User: How does an antibody grip a site where basic and acidic side chains sit close together, beside exposed hydrophobic ones? The target is protein NATD1, from Amniota.

Target sequence: MAHATPPSALEQGGPIRVEHDRQRRQFSVRLNGCHDRAVLLYEYVGKRIVDLQHTEVPDAYRGRGIAKHLAKAALDFVVEEDLKAHLTCWYIQKYVKENPLPQYLERLQP

Starting Fv: VH: QVQLKESGPGILQPSQTLSLTCSFSGFSSSTFLLGPSWIRQPSGKGLEWLAHIIVDDDENYNPSLKSRLKISKDTSNNQVFLKITSVDTADTATYYCVQNSPYYWGQGTSVTVSS VL: DIVLTQSPGSLAVSLGQRATISCRASESLDDIPGADLHWYQQKPGQPPKLLIYRDSLRASGIPDRFSGSGSRTDFTLTINPVEADDVATYYCQQRSLSSSTFGAGTKLEIK

The predicted pose of the binder on its target:
């Protein structure tokens, strides 16, 4: 059975939709009907501790708030799952500085 | 950019304790979140995981060797250590220090246990 | 203990063709905290070189002719097209927070 790639939120004109693949430990946003995605990767470094490692948004799609949505989704996941987090990713460090919510800050490891 | 360098005795005799050191350079703050692993490979054979340390100094060992292994770390000097007690010729191998996130291997150090 | 069974033990593939290497885990990796499946290439006298990590993510500098797929217990490394430089032994590794194991390796040769 063949399936067409679902249209992205950007192609539908709706809000940016972040997908969370728990097995791959990645958050992503589909950028078009092809295979282009923006991603945020994380890794478990302890049973209840994650490292938010890498955010990548292709140049053509920068400036649209995609990275902010990825960062928010990842940090909300940390809060919802009652995890602790290290922030290796430069962009997420920036996002937290710009959005210093207490529920984020109390879960950050140095 | 990250460099791992293993050092060890080269040659030792049965019943002695093998002491290995892994020294790190050029690494990020996340190096010790998953602590390096020790992995060995006898000549011409497969790879065997020995131990790693994860966050909160949780030490994890290969169960078949656990009674003979001790892993430890010195974060102030960027070093991880492995000891293997009561060695015999089956412990002859190349020993690797491996960073677990990102995954990067040292060049290995050869250890021969001669009778 | 998670046992990884690689198959085949060796294979010969013509240049330009597809090589497929299987790794089967004795337990589902989804049920083990932090467990992932990684693939390595090793040439004689060298340490293993990471190809694929976390099941399907390509390591830095690895060409897209290397791909990983699978989940739970069944994982596959695909090399397509095979080039002469791909002659090596390939290992799968599971790594979790508490342990790690390796498959026995698969030797790839050009026929």
């Amino acid at each position: 059975m063949a399936h067409a790639t679902p249209p992205s939120a950007l192609e539908q004109g709706g809000p940016i939709r972040v997908e969370h693949d728990r097995q791959r430990r990645q958050f992503s946003v589909r950028l078009n009907g092809c295979h282009d995605r923006a991603v945020l990767l994380y890794e478990y470094v302890g049973k209840r501790i994650v490292d938010l490692q890498h955010t990548e948004v292709p140049d053509a799609y920068r400036g649209r708030g995609i990275a902010k949505h990825l960062a928010k989704a990842a940090l909300d996941f940390v809060v919802e799952e009652d995890l602790k987090a290290h922030l290796t990713c430069w962009y997420i460090q920036k996002y937290v500085k710009e959005n210093p919510l207490p529920q984020y800050l109390e879960r950050l490891q140095p | 950019q990250v460099q791992l360098k293993e050092s060890g005795p080269g040659i030792l005799q049965p019943s002695q304790t093998l002491s290995l050191t892994c020294s790190f350079s050029g690494f990020s703050s996340s190096t010790f979140l998953l602590g390096p692993s020790w992995i060995r490979q006898p000549s011409g054979k497969g790879l065997e995981w020995l131990a790693h340390i994860i966050v909160d100094d949780d030490e994890n060992y290969n169960p078949s060797l656990k009674s003979r292994l001790k892993i430890s770390k010195d974060t102030s000097n960027n070093q991880v250590f492995l000891k293997i007690t009561s060695v015999d010729t089956a412990d002859t191998a190349t020993y690797y220090c491996v960073q677990n996130s990102p995954y990067y291997w040292g060049q290995g150090t050869s250890v021969t246990v001669s009778s | 203990d998670i046992v990884l069974t690689q198959s085949p033990g060796s294979l010969a593939v013509s240049l330009g063709q597809r090589a497929t290497i299987s790794c089967r885990a004795s337990e589902s990796l989804d049920d083990i905290p932090g467990a992932d499946l990684h693939w390595y290439q090793q040439k004689p006298g060298q340490p293993p070189k990471l190809l694929i990590y976390r099941d399907s993510l390509r390591a830095s500098g690895i060409p897209d002719r290397f791909s990983g797929s699978g989940s739970r217990t069944d994982f596959t490394l695909t090399i397509n097209p095979v080039e002469a430089d791909d002659v090596a032994t390939y290992y799968c590794q599971q790594r979790s927070l508490s342990s790690s194991t390796f498959g026995a390796g698969t030797k790839l040769e050009i026929k």

Reply: It has to satisfy the charges it buries while fitting the nonpolar surface. Here the target offers Arg24 and Arg25 near Glu43, along with Val45 and Ile49. Every structure and outcome I describe comes from a prediction model's assessment of the interface, not from measurement. Numbering is sequential along each chain, and binder residues are marked VH or VL.

User: In the first round, does VH Leu33His with VL Ala35Glu hurt binding?

Reply: No, predicted binding is essentially unchanged, so the starting design remains the running best. In CDR-H1, Leu33 rests against the target's Val45, Asp51 and His86, while the more polar histidine keeps only His86. VL Ala35 grazes target Arg25, and glutamate finds no lasting partner.

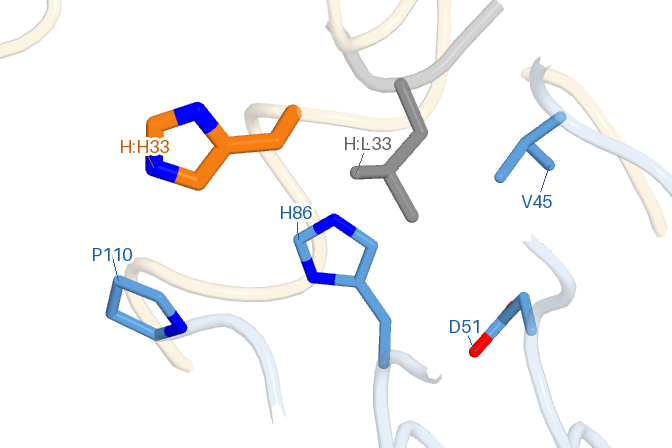
VH Leu33His near target Val45, Asp51 and His86, with the old side chain gray, the new one orange and target residues blue. These views use one predicted model apiece and draw its polar contacts as dashes; some don't hold up in repeat predictions, and the text doesn't count them.

User: Is my colleague right that VL Arg54Thr binds more poorly than the running best?

Reply: Yes, according to the prediction. This CDR-L2 arginine hydrogen-bonds to the backbone of target Arg24, Arg25 and Tyr42 and forms a salt bridge with Glu43, despite lying against the like-charged Arg25. The threonine variant has no reliable pose, but a short, neutral side chain probably cannot span that network.

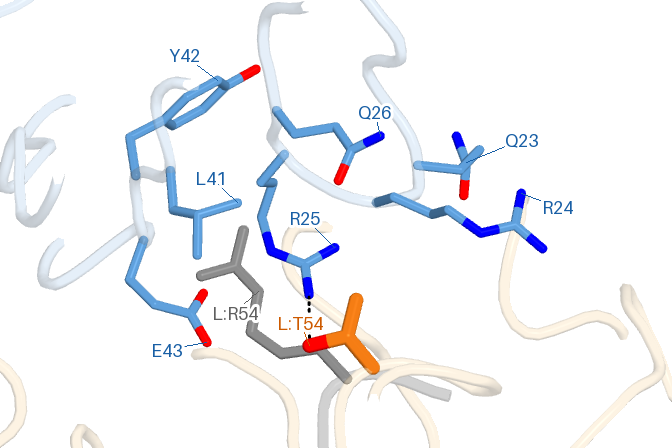
VL Arg54Thr near target Arg24, Arg25, Tyr42 and Glu43.

User: Give me a call on VL Asp30Val with VL Arg54Lys: keep, cut, or indifferent?

Reply: Cut; modelled binding worsens, and the pose is uncertain. Valine cannot make the side-chain hydrogen bond that aspartate can offer target Gln23 from CDR-L1. Lysine keeps the positive charge but lacks arginine's broad, flat array of donors. Either swap could be responsible.

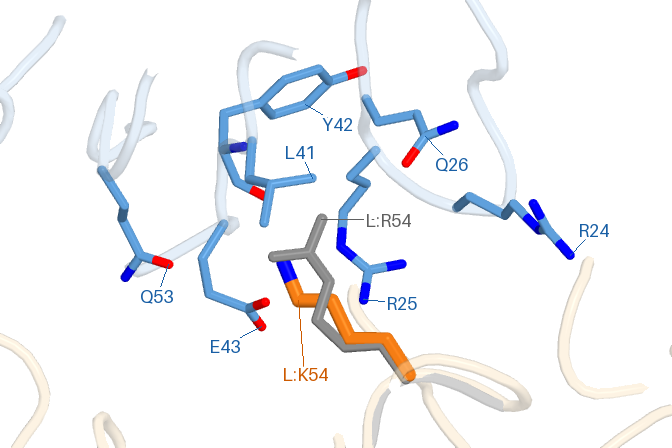
VL Arg54Lys, laid onto the earlier pose, near target Arg25, Tyr42 and Glu43.

User: Does VL Arg54Val hurt binding?

Reply: Yes, it is predicted to. No trustworthy pose emerges, but valine has neither a charge for target Glu43 nor side-chain donors for the target's backbone, which plausibly explains the loss.

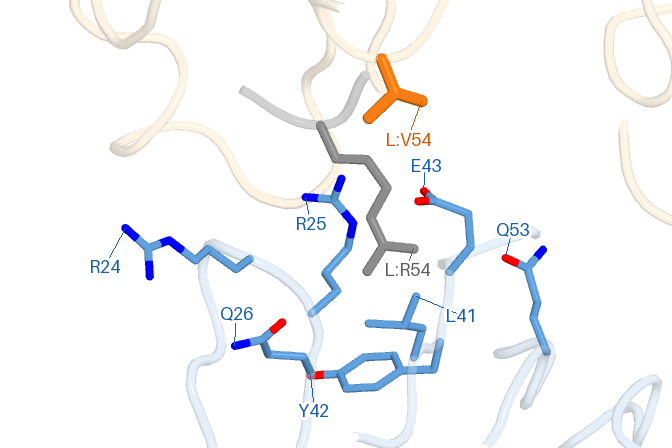
VL Arg54Val near target Arg24, Arg25, Tyr42 and Glu43.

User: My colleague thinks VH Val55Ile binds more poorly. Is that true?

Reply: No, computed binding is comparable. Val55, in CDR-H2, lies against the target's Val45 and Ile49. Isoleucine preserves that hydrophobic character, though its pose is too uncertain to show whether it fits the same way. Valine stays.

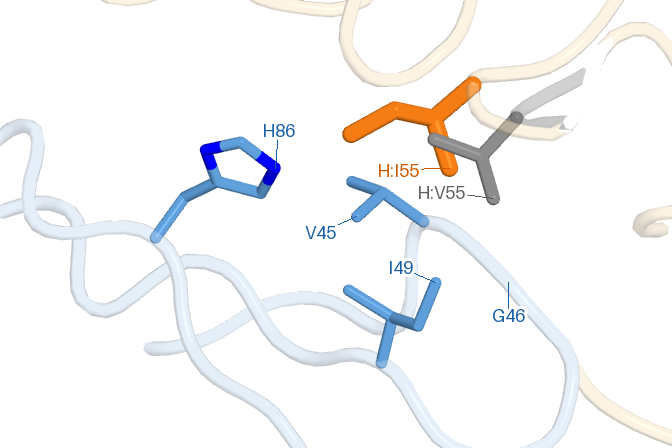
VH Val55Ile near target Val45 and Ile49.

User: Keep, cut, or indifferent on VH Leu33Val with VH Val55Pro?

Reply: Indifferent; predicted binding is flat. The shorter Val33 loses leucine's contacts, and Pro55 retains target Val45 but not Ile49. The binder shifts, bringing VH Phe32 onto target His86 and VH Asp58 into a salt bridge with Lys47, while VL Arg54 loses its bridge to Glu43. Gains and losses may cancel.

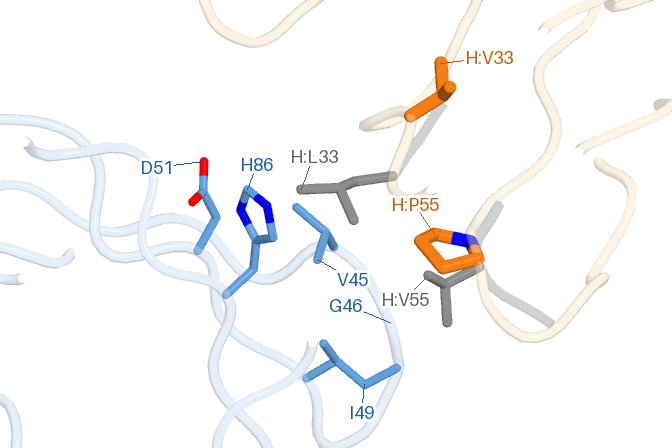
VH Leu33Val and Val55Pro near target Val45, Ile49, Asp51 and His86.

User: Does VL Asp36Tyr hurt binding?

Reply: Yes, the model expects weaker binding. Asp36, in CDR-L1, forms a salt bridge with target Arg25, though it also sits near the like-charged Glu43. Tyrosine yields no dependable pose. I infer that the bridge outweighs the repulsion, or that the ring is too bulky.

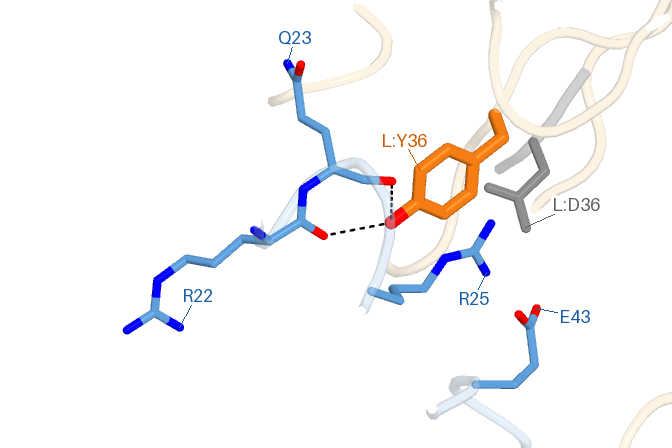
VL Asp36Tyr near target Arg25 and Glu43.

User: Is it true, as my colleague suspects, that VH Phe32Tyr with VH Leu33Ile binds more poorly?

Reply: No, the prediction is about level. Tyr32 settles against target His86 and Pro110, where phenylalanine has no stable contact, while Ile33 gives up leucine's packing. In the shifted pose, VH Leu34 takes over target Asp51 and His86, and VH Asp56 hydrogen-bonds to the Lys47 backbone. Neighbors seem able to cover for Leu33. Neither swap is retained.

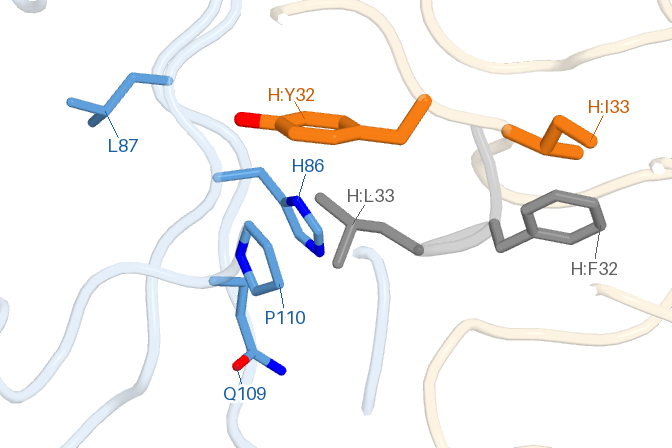
VH Phe32Tyr and Leu33Ile, with the old binder laid onto the new pose, near target His86 and Pro110.

User: What is your call on VH Ser101Thr?

Reply: Indifferent; modelled binding holds steady. The CDR-H3 serine hydrogen-bonds to target Gln53, which threonine only brushes despite keeping a hydroxyl. VL Arg95 gains a salt bridge with target Glu43, and VL Asp30 stops packing against Gln23, perhaps an even trade.

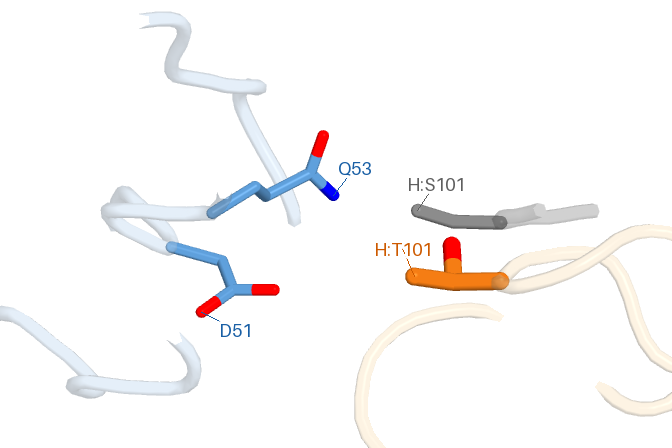
VH Ser101Thr near target Asp51 and Gln53.

User: Does VH Ile54Phe with VL Gly34Ala hurt binding?

Reply: No, predicted binding improves greatly, and this becomes the running best. In CDR-H2, Ile54 hardly reaches target Val45, whereas phenylalanine covers Val45 and Gly46. A glycine leaves backbone exposed, which can suit a flat ring.

In CDR-L1, Gly34 only skims target Glu43 and Tyr44, while alanine packs against Arg25 and hydrogen-bonds to it through its own backbone. The pose shifts, VL Ile32 gains a backbone hydrogen bond to target Gln23, and VH Leu33 loses its packing. The credit cannot be divided between the swaps.

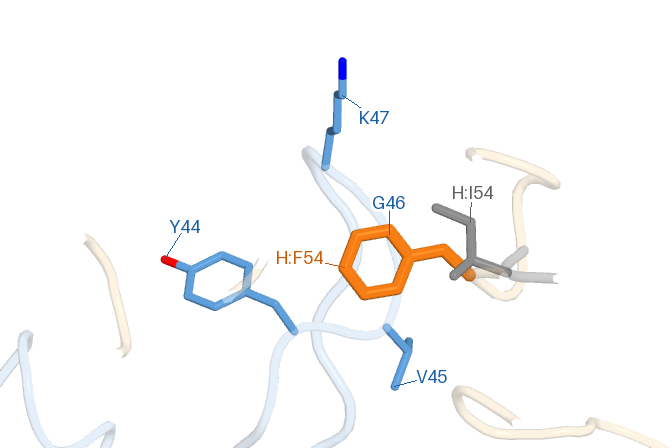
VH Ile54Phe near target Val45 and Gly46.

User: My colleague expects VH Phe54Leu with VL Arg54Asn to bind more poorly than this running best. Correct?

Reply: Yes, far more poorly in the prediction. Leucine still covers target Val45 and Gly46, but the short asparagine merely grazes Arg24, Arg25 and Glu43, without arginine's bonds to the target backbone. VL Ile32 also loses its bond to Gln23. Earlier rounds make the arginine swap the likelier cause, though leucine may contribute.

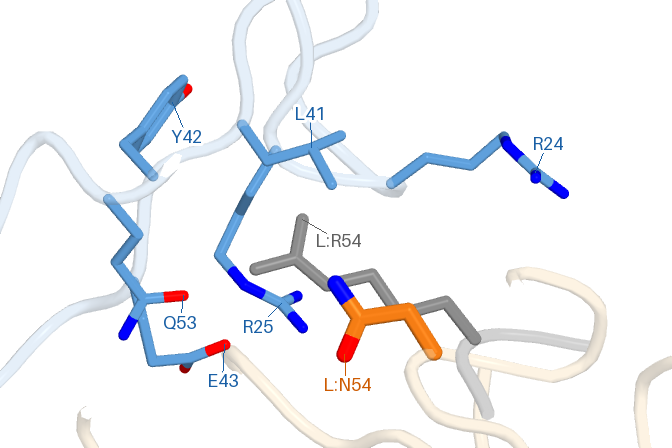
VL Arg54Asn near target Arg24, Arg25, Tyr42 and Glu43.

User: Keep, cut, or indifferent on VL Ala34Gln?

Reply: Indifferent; computed binding is flat, so alanine stays. Glutamine preserves the contacts with target Arg25, adds a backbone hydrogen bond to Gln23 and reaches Tyr44. VH Leu34 also picks up target His86. These additions leave the flat result unexplained.

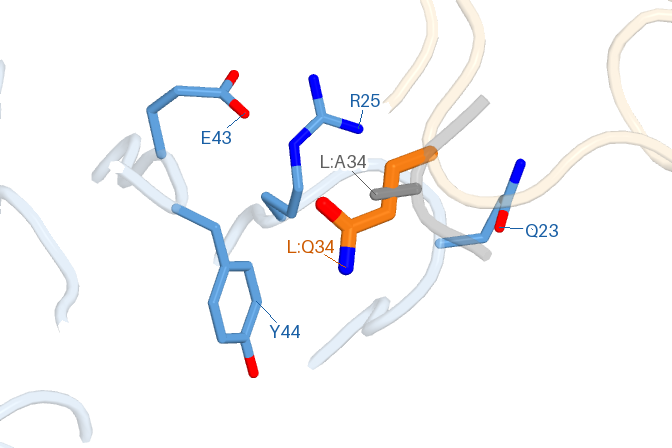
VL Ala34Gln near target Gln23, Arg25 and Tyr44.

User: Does VH Gly35Arg hurt binding?

Reply: No, it is predicted to help, and it joins the running best. This CDR-H1 glycine has no steady partner. Arginine reaches across to form a salt bridge with target Glu43 and a hydrogen bond to the Tyr44 backbone, while VH Leu34 gains His86. Length and positive charge appear well suited to this spot.

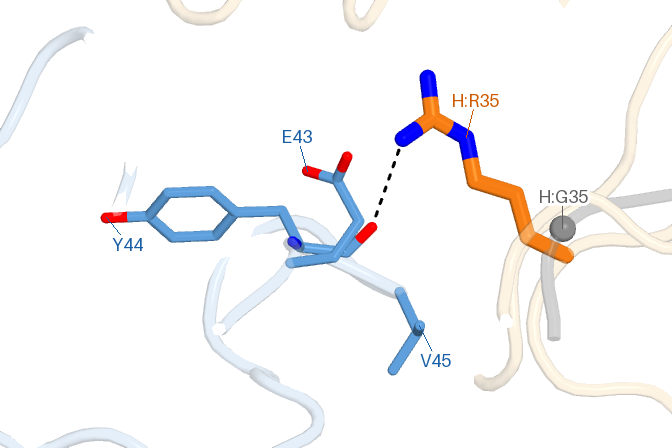
VH Gly35Arg near target Glu43 and Tyr44.

User: Is my colleague right that VH Thr31Ile binds more poorly?

Reply: No, expected binding is comparable. The CDR-H1 threonine only brushes target His86 and Thr88, and isoleucine makes no lasting contact, so there is probably little at stake. Threonine stays.

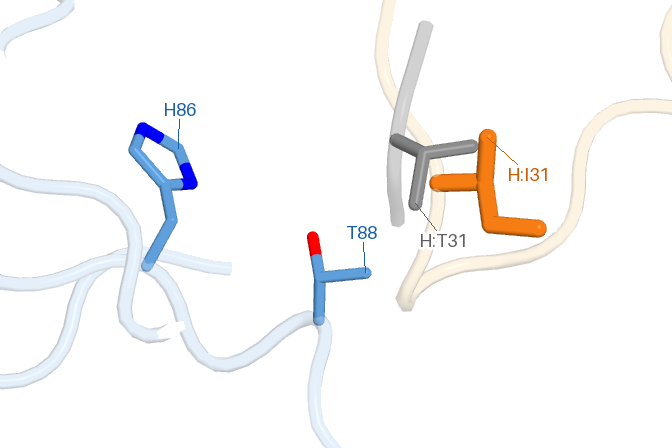
VH Thr31Ile near target His86 and Thr88.

User: Give me a call on VH Ser30Tyr with VL Tyr53Met.

Reply: Indifferent; the prediction scarcely moves. VH Tyr30 trades serine's backbone hydrogen bond to target His86 for packing against Gln93. In the VL framework, methionine nearly loses the tyrosine's contact with target Leu41. VH Phe32, Asn100 and Ser101 gain contacts with target Pro110, Gln53 and Asp51 respectively, while VH Asp56 leaves Ile49. These changes may offset one another.

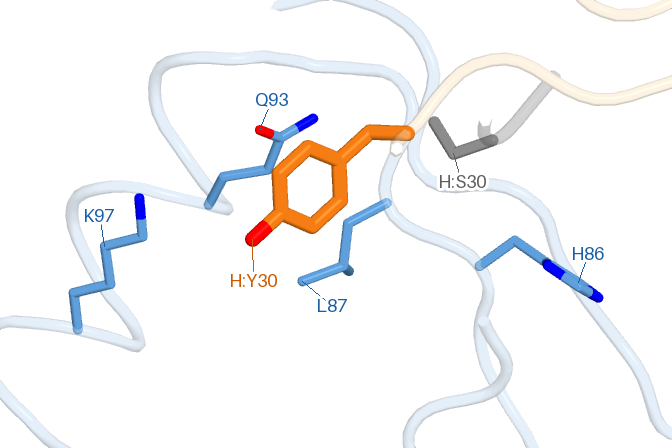
VH Ser30Tyr near target His86 and Gln93.

User: Does VL Ile32Leu with VL Arg54Asp hurt binding?

Reply: Yes, modelled binding falls sharply. Aspartate pairs with target Arg25 and lies against Arg24, but arginine's backbone bonds and its bridge to Glu43 disappear. Leu32 loses isoleucine's backbone bond to target Gln23. The pose shifts, and despite some new contacts, VH Leu34, Val55 and Asp56 lose His86, Ile49 and Lys47 respectively. The swaps are not separated, but matching Arg25's charge seems a poor substitute for the arginine network.

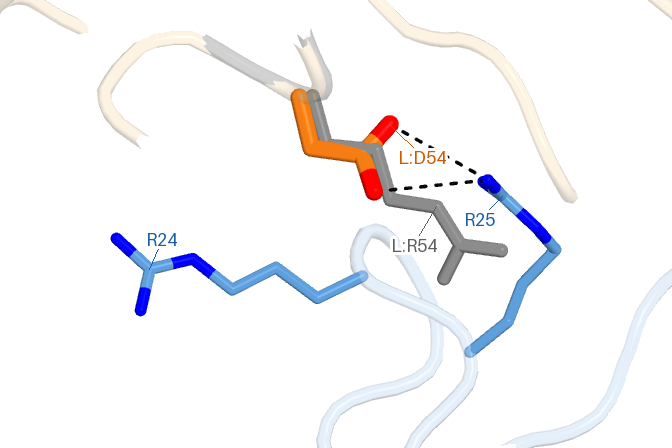
VL Arg54Asp, with the old binder laid onto the new pose, near target Arg24 and Arg25.

User: My colleague thinks VL Ala34His binds more poorly than the running best. Is that so?

Reply: No, it is predicted to bind more strongly and becomes the running best. Alanine here packs against target Arg25 and makes a backbone hydrogen bond to Gln23. Histidine keeps both, adds a backbone bond to Arg25 and packs against Tyr44, while VH Asp56, VH Asp58 and VL Leu97 lose some packing.

Glutamine makes the same contacts without a gain, so contacts alone do not explain this. A rigid ring may fit better, but the glutamine variant also lacks VH Arg35.

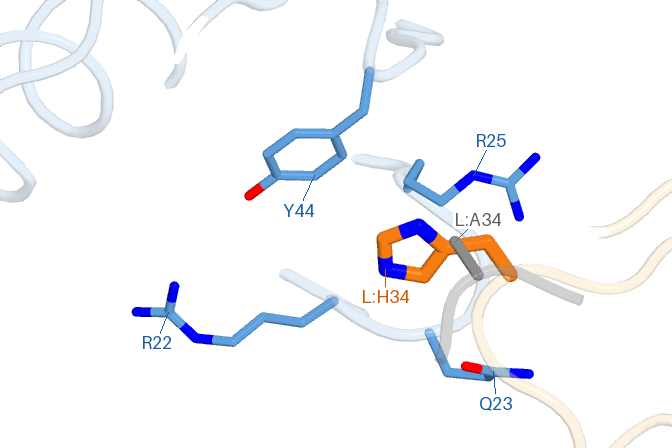
VL Ala34His near target Gln23, Arg25 and Tyr44.

User: Which design is best overall?

Reply: The one carrying VH Gly35Arg, VH Ile54Phe and VL Gly34His. Its predicted binding is far better than the start's, and its interface is confidently modelled.

Final Fv: VH: QVQLKESGPGILQPSQTLSLTCSFSGFSSSTFLLRPSWIRQPSGKGLEWLAHIFVDDDENYNPSLKSRLKISKDTSNNQVFLKITSVDTADTATYYCVQNSPYYWGQGTSVTVSS VL: DIVLTQSPGSLAVSLGQRATISCRASESLDDIPHADLHWYQQKPGQPPKLLIYRDSLRASGIPDRFSGSGSRTDFTLTINPVEADDVATYYCQQRSLSSSTFGAGTKLEIK

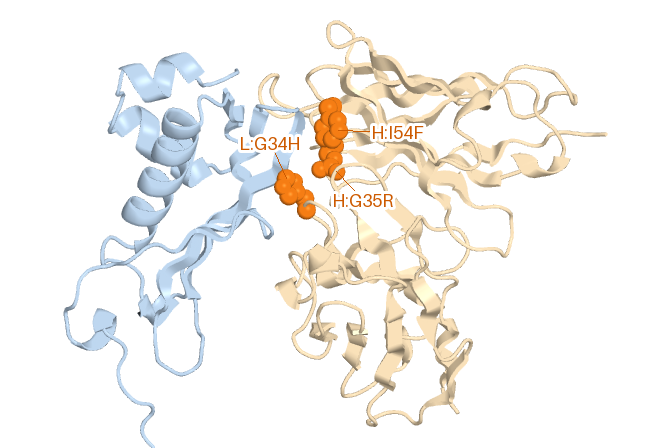
The final complex, with the target pale blue, the binder pale orange and side chains that differ from the start as orange spheres.

User: What does this target want from a binder?

Reply: The predictions favor arginines that bond to the target's backbone while pairing with Glu43: VL Arg54 at Arg24, Arg25 and Tyr42, and VH Arg35 at Tyr44. Around target Arg25, they favor an acid at VL position 36 and histidine at VL position 34, with CDR-L1 backbone bonds to Gln23.

The target's Val45, Gly46 and Ile49 appear to suit hydrophobic cover from VH Leu34, Phe54 and Val55, although the phenylalanine's own contribution is not isolated. VH positions 30 to 33 and 101 seem tolerant, with no predicted gain from the swaps tried.

The predictions argue against trading VL Asp36 for a bulky neutral residue, and especially against replacing VL Arg54. Every variant lacking that arginine is computed to bind more weakly, even though it sits beside another positive charge.